# Fitting a nanobody to a helix and strand of lumazine synthase

A shallow, largely nonpolar surface poses a problem of shape: a binder must cover it closely, with few polar groups to guide it into place. The site on 6,7-dimethyl-8-ribityllumazine synthase from Gammaproteobacteria was of this kind. A helix presented leucine, isoleucine and phenylalanine around a glycine, with threonine and arginine toward one end and a strand alongside.

Target sequence: MNRVQKFSVGIIRTSWYEEKIEIIVNEITKHQNLKCEIIQVPGSLELAQAGKRLLQSKKSPLDALIFCGIVVRGQTSHYELVTTETFRSIGSLALEYPEVRMINNVFCVENKRQLENRIQKNTSNNVEALISSLVNS

Starting binder, a 118-residue nanobody: QVQLQESGGGLVQAGGSLRLSCAGSGRISSITIFAWFRQAPGKEREFVSSIFLITGVAVYRDSVKGRFTIARDNAANAVYLQMNSLKPEDTAVYYCAALDVGIMELYWGQGTQVTVSS

The predicted pose of the binder on its target:
């Protein structure tokens, strides 16, 4: 067999800050050893539920699920509530599916300037750590 | 790294009670969720209960609601599972788990045996 093994990855992404989210998604999808299915939701509060629906819809198990989002204080009227519930629900889903590797790539920042260099570098680091863990498992 | 150690397992008669403890050591300050899972022989590991440490909100598998209670002990950096009205079908190895939601690191304990005789 001469083909490189591909890992099945679900990308659940939010809709706000489209240009920044596209940078995040492209940083993931550029990896040839990942077969990605992308699900878009309105905001971070919908991430875990959409991830669950994707997991339940698959005949073959996903290798990983990556949550991508951006939440900015001052642009989100209930920042603390939104970020706390987002993290709670993602964590709850991870406990429900402990055999599925999950990556929390949701950026919660005080302002847009904090995103400038962080989203691409941190996403790259998370994806490479994910790939390493999948290869070594 | 985070290390988890369960204790409190054992043999108990049906209708009896046990209290499991999970003590965490290492980098436990970043843990956001503690949970209990169980695995009976020949069966898949299944979720039992969890507690979200930021809010104290607990979640339970339907079959244990009203009988089991998860709680934290702030003084000991420990989480407990109080198991009342035990049934033979609760017989399993019980595993403590801890999750850092920020980096999505899930840590497992070694397990403690619970056996409920009829």
């Amino acid at each position: 067999m001469n083909r490189v093994q591909k890992f099945s990855v679900g990308i659940i992404r939010t809709s706000w800050y489209e240009e920044k989210i596209e940078i995040i998604v492209n940083e993931i999808t550029k990896h040839q050893n990942l077969k990605c299915e992308i699900i878009q939701v309105p905001g971070s509060l919908e991430l875990a539920q959409a991830g669950k629906r994707l997991l339940q819809s698959k005949k073959s198990p996903l290798d990983a699920l990556i949550f991508c989002g951006i939440v900015v204080r001052g642009q989100t009227s209930h920042y603390e509530l939104v970020t706390t519930e987002t993290f709670r629900s993602i964590g709850s889903l991870a406990l429900e599916y402990p055999e599925v590797r999950m990556i929390n790539n949701v950026f919660c920042v005080e302002n847009k300037r904090q995103l400038e260099n962080r989203i691409q570098k941190n996403t790259s680091n998370n994806v490479e750590a994910l790939i390493s863990s999948l290869v070594n498992s | 790294q985070v290390q988890l150690q369960e204790s409190g397992g054992g043999l108990v008669q049906a209708g009896g009670s046990l209290r499991l403890s999970c003590a965490g050591s290492g980098r436990i300050s970043s843990i956001t969720i503690f949970a209990w899972f169980r695995q009976a022989p020949g069966k898949e590991r299944e979720f039992v209960s969890s507690i979200f440490l930021i809010t104290g909100v607990a979640v339970y598998r339907d079959s244990v609601k009203g009988r089991f209670t998860i709680a934290r002990d702030n003084a000991a950096n420990a989480v407990y599972l109080q198991m009342n009205s035990l049934k033979p079908e609760d017989t399993a190895v019980y595993y403590c788990a801890a999750l850092d939601v920020g980096i999505m690191e899930l840590y497992w304990g070694q397990g403690t045996q619970v056996t409920v005789s009829s």

All structures and binding outcomes described here came from computation, and none from experiment. Numbering runs sequentially along each chain and follows no antibody scheme.

In the starting model, binder I33, A35, F37 and L99 gathered around target L95. Binder F52 lay against target T84 and R88. In CDR3, binder V101 touched target F87 and made a backbone hydrogen bond to target N104, while binder M104 bridged the helix and strand. A script chose the edits and applied them to the running best, initially the starting design.

## Candidate 1: F52L and L99I

Binder F52, in CDR2, had rested on target T84 and R88, and binder L99, in CDR3, on target G91 and L95. With leucine at 52 and isoleucine at 99, predicted affinity fell sharply, and the model could not place the binder reliably. Losing a flat ring or moving a branch nearer the backbone could each have spoiled the fit, although both new residues were nonpolar.

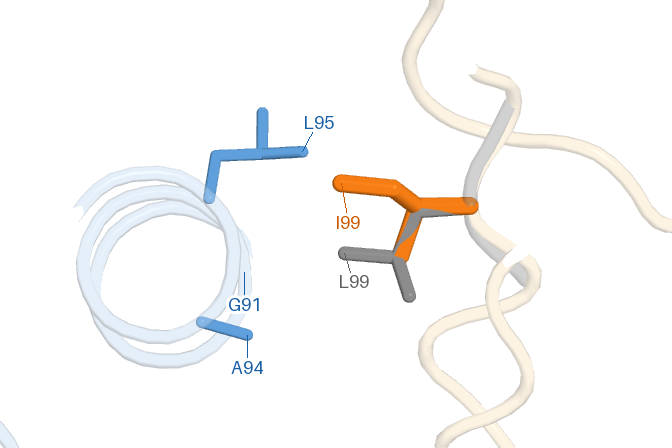
L99I laid onto the earlier design's pose near target G91, A94 and L95, with the old side chain gray, the new one orange and target residues blue. Throughout, dashed lines are the polar contacts of just the one model drawn; a bond that most other predictions lack is treated as absent in the text.

## Candidate 2: I33L and S50W

This candidate changed CDR1 residue I33, which contacted target G91 and L95, and CDR2 residue S50, which only grazed target L95. It came out far behind in the prediction, with no dependable binding geometry. Tryptophan may have been too large for the serine's space, but the leucine could also have contributed.

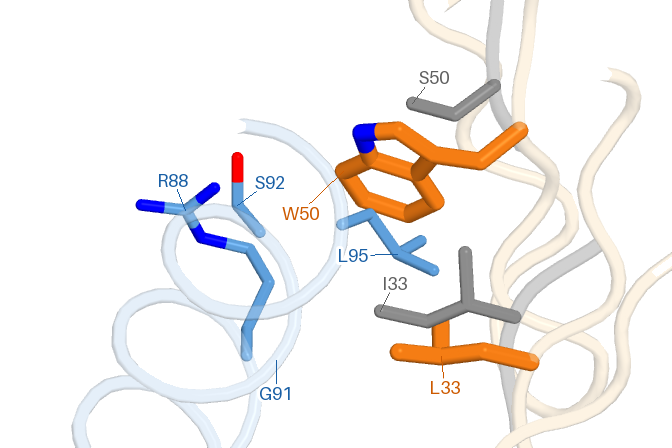
I33L and S50W with target R88, G91, S92 and L95.

## Candidate 3: L99E, V101M, M104F and L106Y

All four edits lay in CDR3. Binder L99 had covered target G91 and L95, and binder V101 had met target F87 and N104. Binder M104 had reached target I90, M102, I103 and N104, while binder L106 skimmed target L95 and P98.

The candidate was expected to be a much weaker binder, and its placement was uncertain. A charge against nonpolar surface and three bulkier side chains offered several possible causes, none separable from the others.

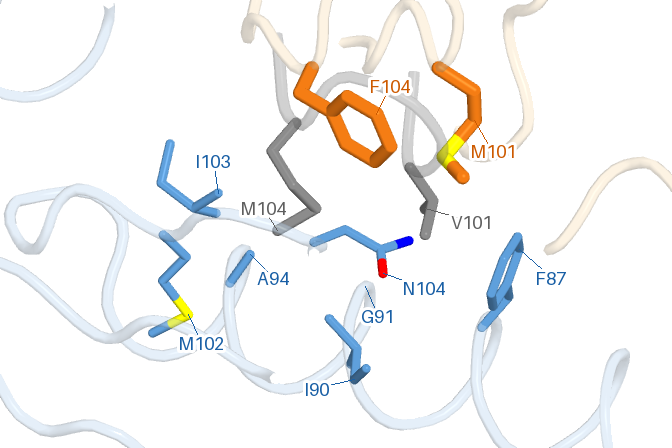
M104F and V101M laid onto the earlier design's pose, near target F87, I90, M102, I103 and N104.

## Candidate 4: D100N

Binder D100, in CDR3, had no persistent contact with the target. Replacing it with asparagine removed a negative charge while keeping nearly the same shape. Predicted affinity rose, and this candidate became the running best. N100 stayed clear of the target too, so contacts did not explain the gain. An effect on loop conformation or overall charge was possible.

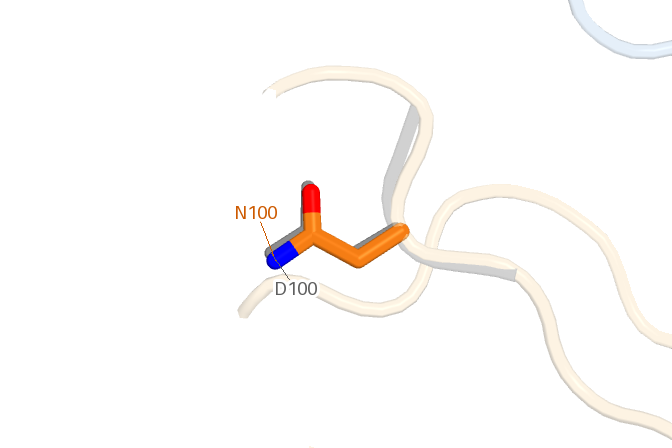
D100N, with no target residue near enough to be drawn.

## Candidate 5: L99W and I103L

Binder L99 had sat on target G91 and L95, whereas binder I103, further along CDR3, had only brushed target R101. The edited design was predicted to bind far worse and had no trustworthy pose. Crowding of the helix by tryptophan seemed the likelier cause, though the edit at 103 might have altered the loop.

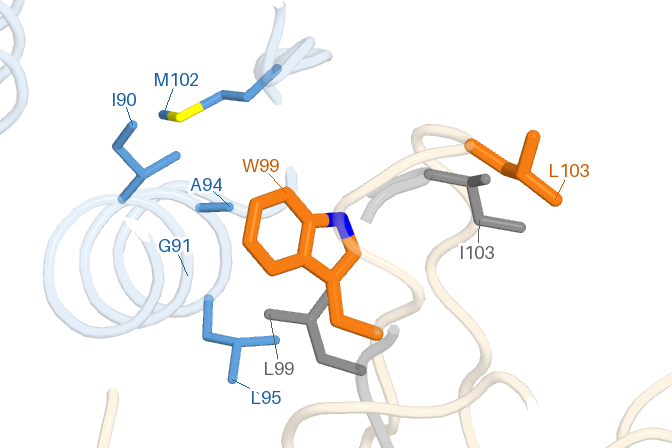
L99W and I103L with target I90, G91, A94, L95 and M102.

## Candidate 6: F52Y

This edit added a hydroxyl to the binder ring that lay against target T84 and R88. The candidate came out behind in the prediction. Y52 kept both contacts and formed a hydrogen bond to the backbone of target T84. A hydroxyl must shed water to make such a bond, and in this setting the exchange may not have paid.

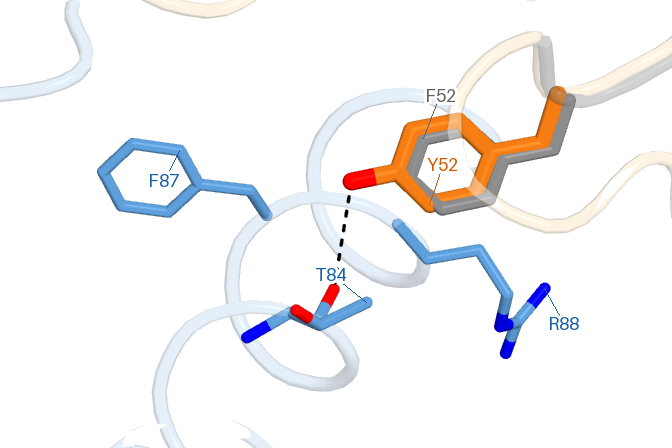
F52Y with target T84, F87 and R88.

## Candidate 7: S50G and G102Y

Both of these binder residues had been marginal contacts, S50 with target L95 and G102, in CDR3, with target N104. Predicted affinity dropped steeply, and no convincing complex emerged. Glycine might have loosened the binder strand at 50, or tyrosine might have been too bulky for the loop at 102.

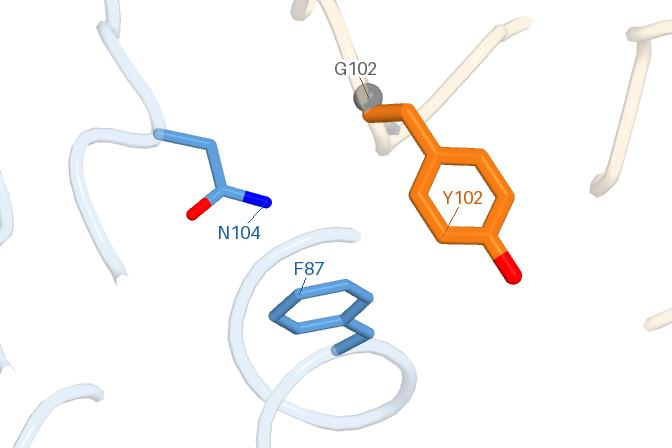
G102Y with target F87 and N104.

## Candidate 8: F52Q

Here a flexible, polar glutamine replaced the binder phenylalanine that covered target T84 and R88. The design was expected to be a far weaker binder, and the model found no reliable arrangement for it. As a lone edit, it suggested that the ring's broad face supplied packing that an amide could not replace.

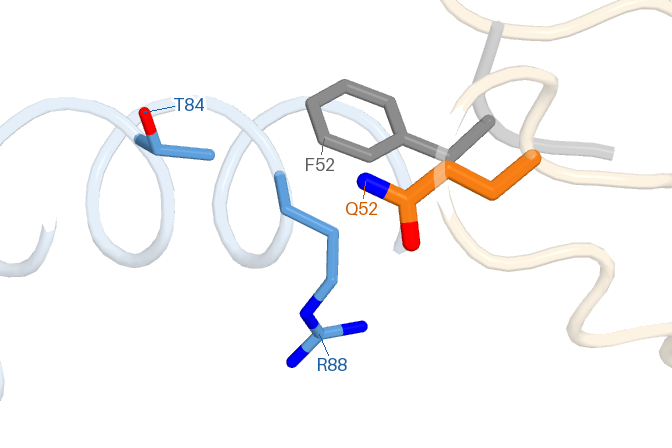
F52Q with target T84 and R88.

## Candidate 9: A35L

Binder A35, in CDR1, had touched target L95 with its methyl group. With leucine there, the candidate fell far behind in the prediction and lacked a well-defined pose. The alanine probably left just enough room for target L95, so extra nonpolar bulk would have obstructed it.

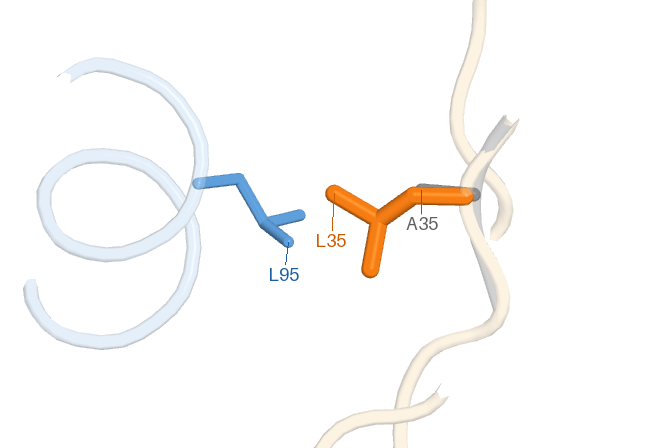
A35L laid onto the earlier design's pose beside target L95.

## Candidate 10: I33T, F52H, I54V and L99F

These edits spanned all three CDRs. Binder I33 and L99 had shared target G91 and L95, binder F52 had covered target T84 and R88, and binder I54 had lightly touched target T84. The combination was predicted to bind much worse, with its position on the target unresolved. Greater polarity at 33 and 52 or a rigid ring at 99 could have been responsible, but no edit was isolated.

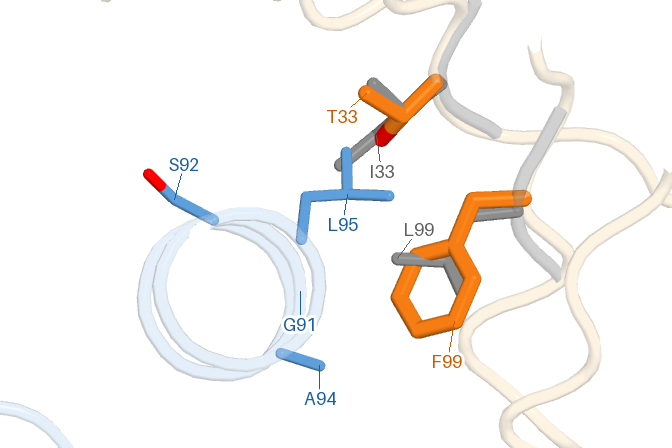
L99F and I33T with target G91, S92, A94 and L95.

## Candidate 11: S50K

Binder S50, at the fringe of target L95, became a long, positively charged lysine. Predicted affinity fell by a wide margin, and no credible pose remained. The serine's light contact had apparently not meant free space: lysine probably crowded the site or brought charge into a nonpolar pocket.

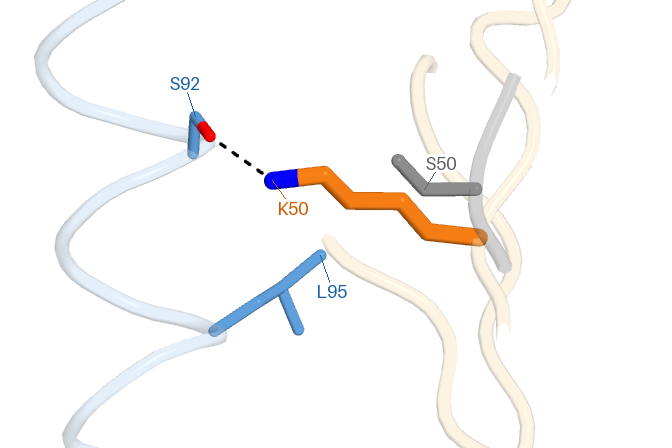
S50K with target S92 and L95.

## Candidate 12: I33M and V57T

Binder I33 had pressed against target G91 and L95, while binder V57, in CDR2, had no lasting target contact. This pair came out far ahead in the prediction and joined D100N in the running best.

M33 retained the isoleucine's contacts and also reached target S92, whereas T57 stayed off the target. Methionine's unbranched, flexible chain plausibly followed the helix surface more closely. That made it the likelier source of the gain, although it was not tested alone.

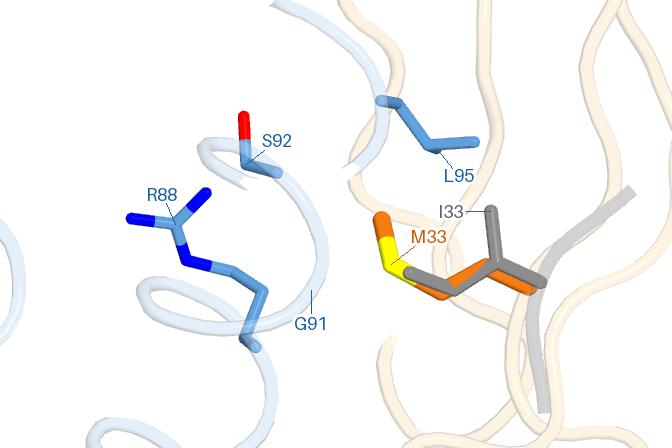
I33M with target R88, G91, S92 and L95.

## Candidate 13: F52Y

The tyrosine edit was now made alongside M33 and T57, in a design where binder F52 touched target F87 as well as T84 and R88. Predicted affinity was essentially unchanged, and the running best stood. Y52 again hydrogen-bonded to the backbone of target T84 and packed against T84 and R88, but it lost target F87. The gain and loss may have cancelled.

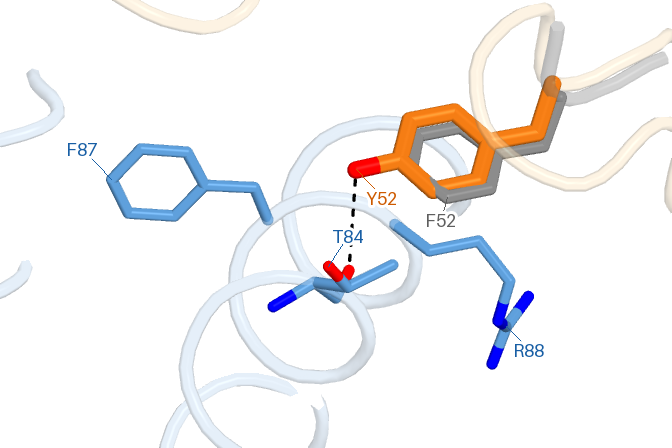
F52Y with target T84, F87 and R88.

## Candidate 14: F52W and L99I

Binder F52 had spanned target T84, F87 and R88, and binder L99 had contacted target G91 and L95. The candidate was expected to be a much weaker binder. W52 preserved the ring's contacts, while I99 kept target L95 but lost G91. Isoleucine's earlier branch may have left the glycine uncovered, though a cost from the larger tryptophan could not be excluded.

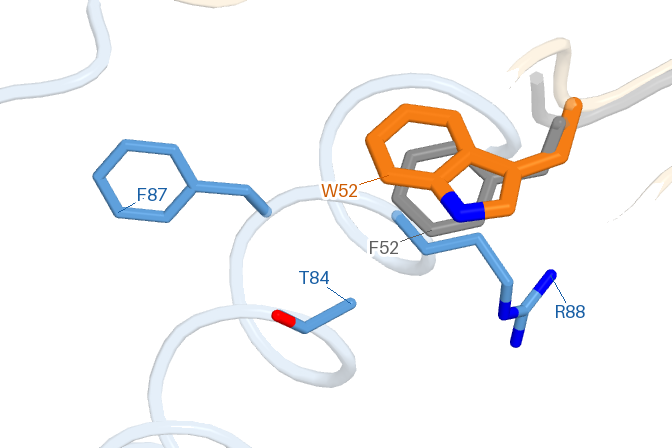
F52W with target T84, F87 and R88.

## Candidate 15: I54P, T55D, T57V and G102Q

These binder positions were all peripheral. I54 and T55 had grazed target T84, T57 had no regular contact, and G102 had brushed target N104. The candidate came out about level in the prediction and was not carried forward.

None of the new CDR2 residues held a steady contact, while Q102 packed against target F87. Restoring V57 without an evident penalty supported M33 as the main source of the earlier gain, although the other edits could have masked a loss.

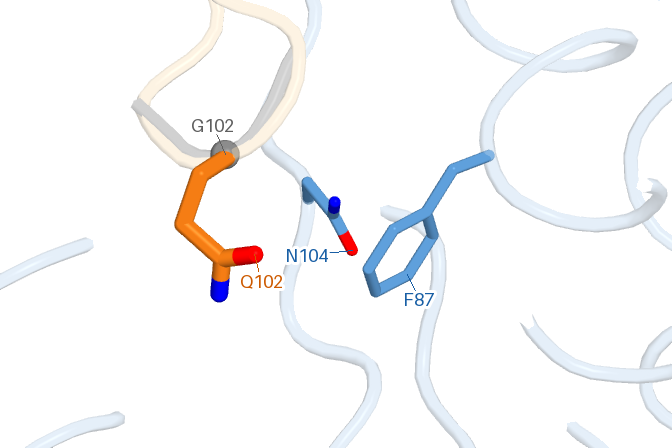
G102Q with target F87 and N104.

## Candidate 16: F52Y, A58T, G102Q and E105K

Binder F52 had lain across target T84, F87 and R88, and binder G102 had skimmed target N104. Binder A58 in CDR2 and E105 in CDR3 had made no consistent contact. The design was predicted to bind better, and all four edits entered the running best.

Y52 packed against target T84 and R88 and hydrogen-bonded to the backbone of both, and binder M33 now reached target R88. Q102 only grazed target F87 and N104, while T58 and K105 remained out of steady contact. Closer seating around the arginine or the charge reversal at 105 might have helped. Tyrosine alone had brought no gain, so the credit belonged to the combination.

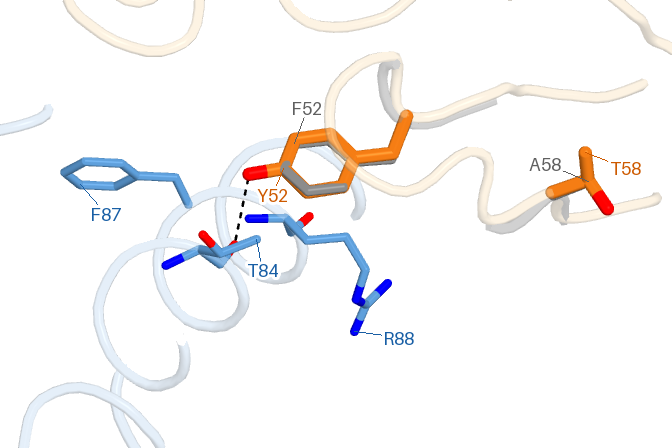
F52Y and A58T with target T84, F87 and R88.

## Candidate 17: S50P, Y52S, T57L and L106I

Binder S50 had been just within reach of target L95, and binder Y52 had packed and hydrogen-bonded at target T84 and R88. In this running best, binder T57 also touched target R88, and binder L106 touched target P98. Predicted affinity fell heavily.

S52 kept only a contact with target R88, losing T84 and the hydrogen bonds. P50 grazed target S92 and L95, L57 stayed on target R88, and I106 met target L95 and P98. Binder F47 and W108 gained contacts with target E96 and P98, respectively. These additions evidently did not offset the likely costs of removing the ring and putting proline into a strand.

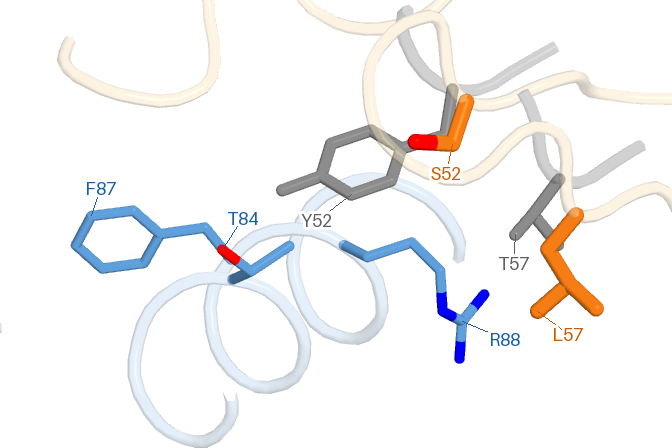
Y52S and T57L with target T84, F87 and R88.

## The best design

Candidate 16 was the best overall, carrying I33M, F52Y, V57T, A58T, D100N, G102Q and E105K. It was expected to be a far stronger binder than the starting design, and its interface was modelled with confidence.

Final sequence: QVQLQESGGGLVQAGGSLRLSCAGSGRISSITMFAWFRQAPGKEREFVSSIYLITGTTVYRDSVKGRFTIARDNAANAVYLQMNSLKPEDTAVYYCAALNVQIMKLYWGQGTQVTVSS

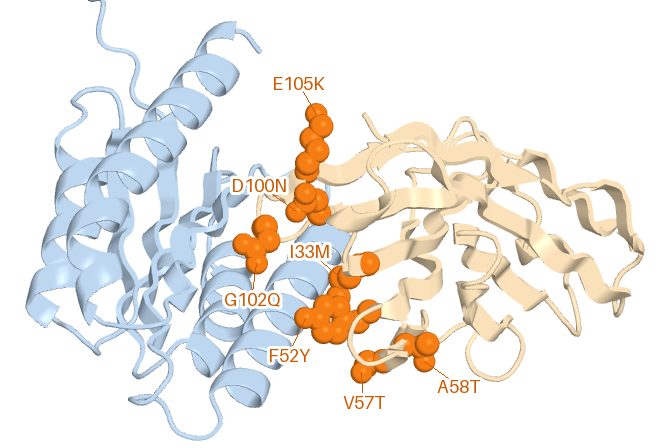
The whole final complex, with the target pale blue, the binder pale orange and side chains that differ from the start shown as orange spheres.

## What this target wants from a binder

The predictions favored a close nonpolar fit around target G91 and L95. Binder M33 supplied a flexible chain along the helix, A35 a small contact, and F37 and L99 further cover. Every candidate that replaced L99 was predicted to bind far worse, though each carried other edits.

At target T84 and R88, they favored an aromatic ring at binder 52, with I54 and T57 packing nearby. Phenylalanine or tyrosine served, and the value of the hydroxyl depended on the rest of the design.

Toward the strand, the favored design retained binder V101, with its F87 contact and backbone hydrogen bond to target N104. It also kept binder M104 across target I90, M102, I103 and N104, and binder L106 on target P98. The individual contributions of these residues were not tested. Just off the interface, the predictions preferred neutral asparagine to aspartate at binder 100.

The clearest things to avoid, according to the predictions, were added bulk at binder 35, a long charged side chain at 50, and a flexible polar replacement for the ring at 52.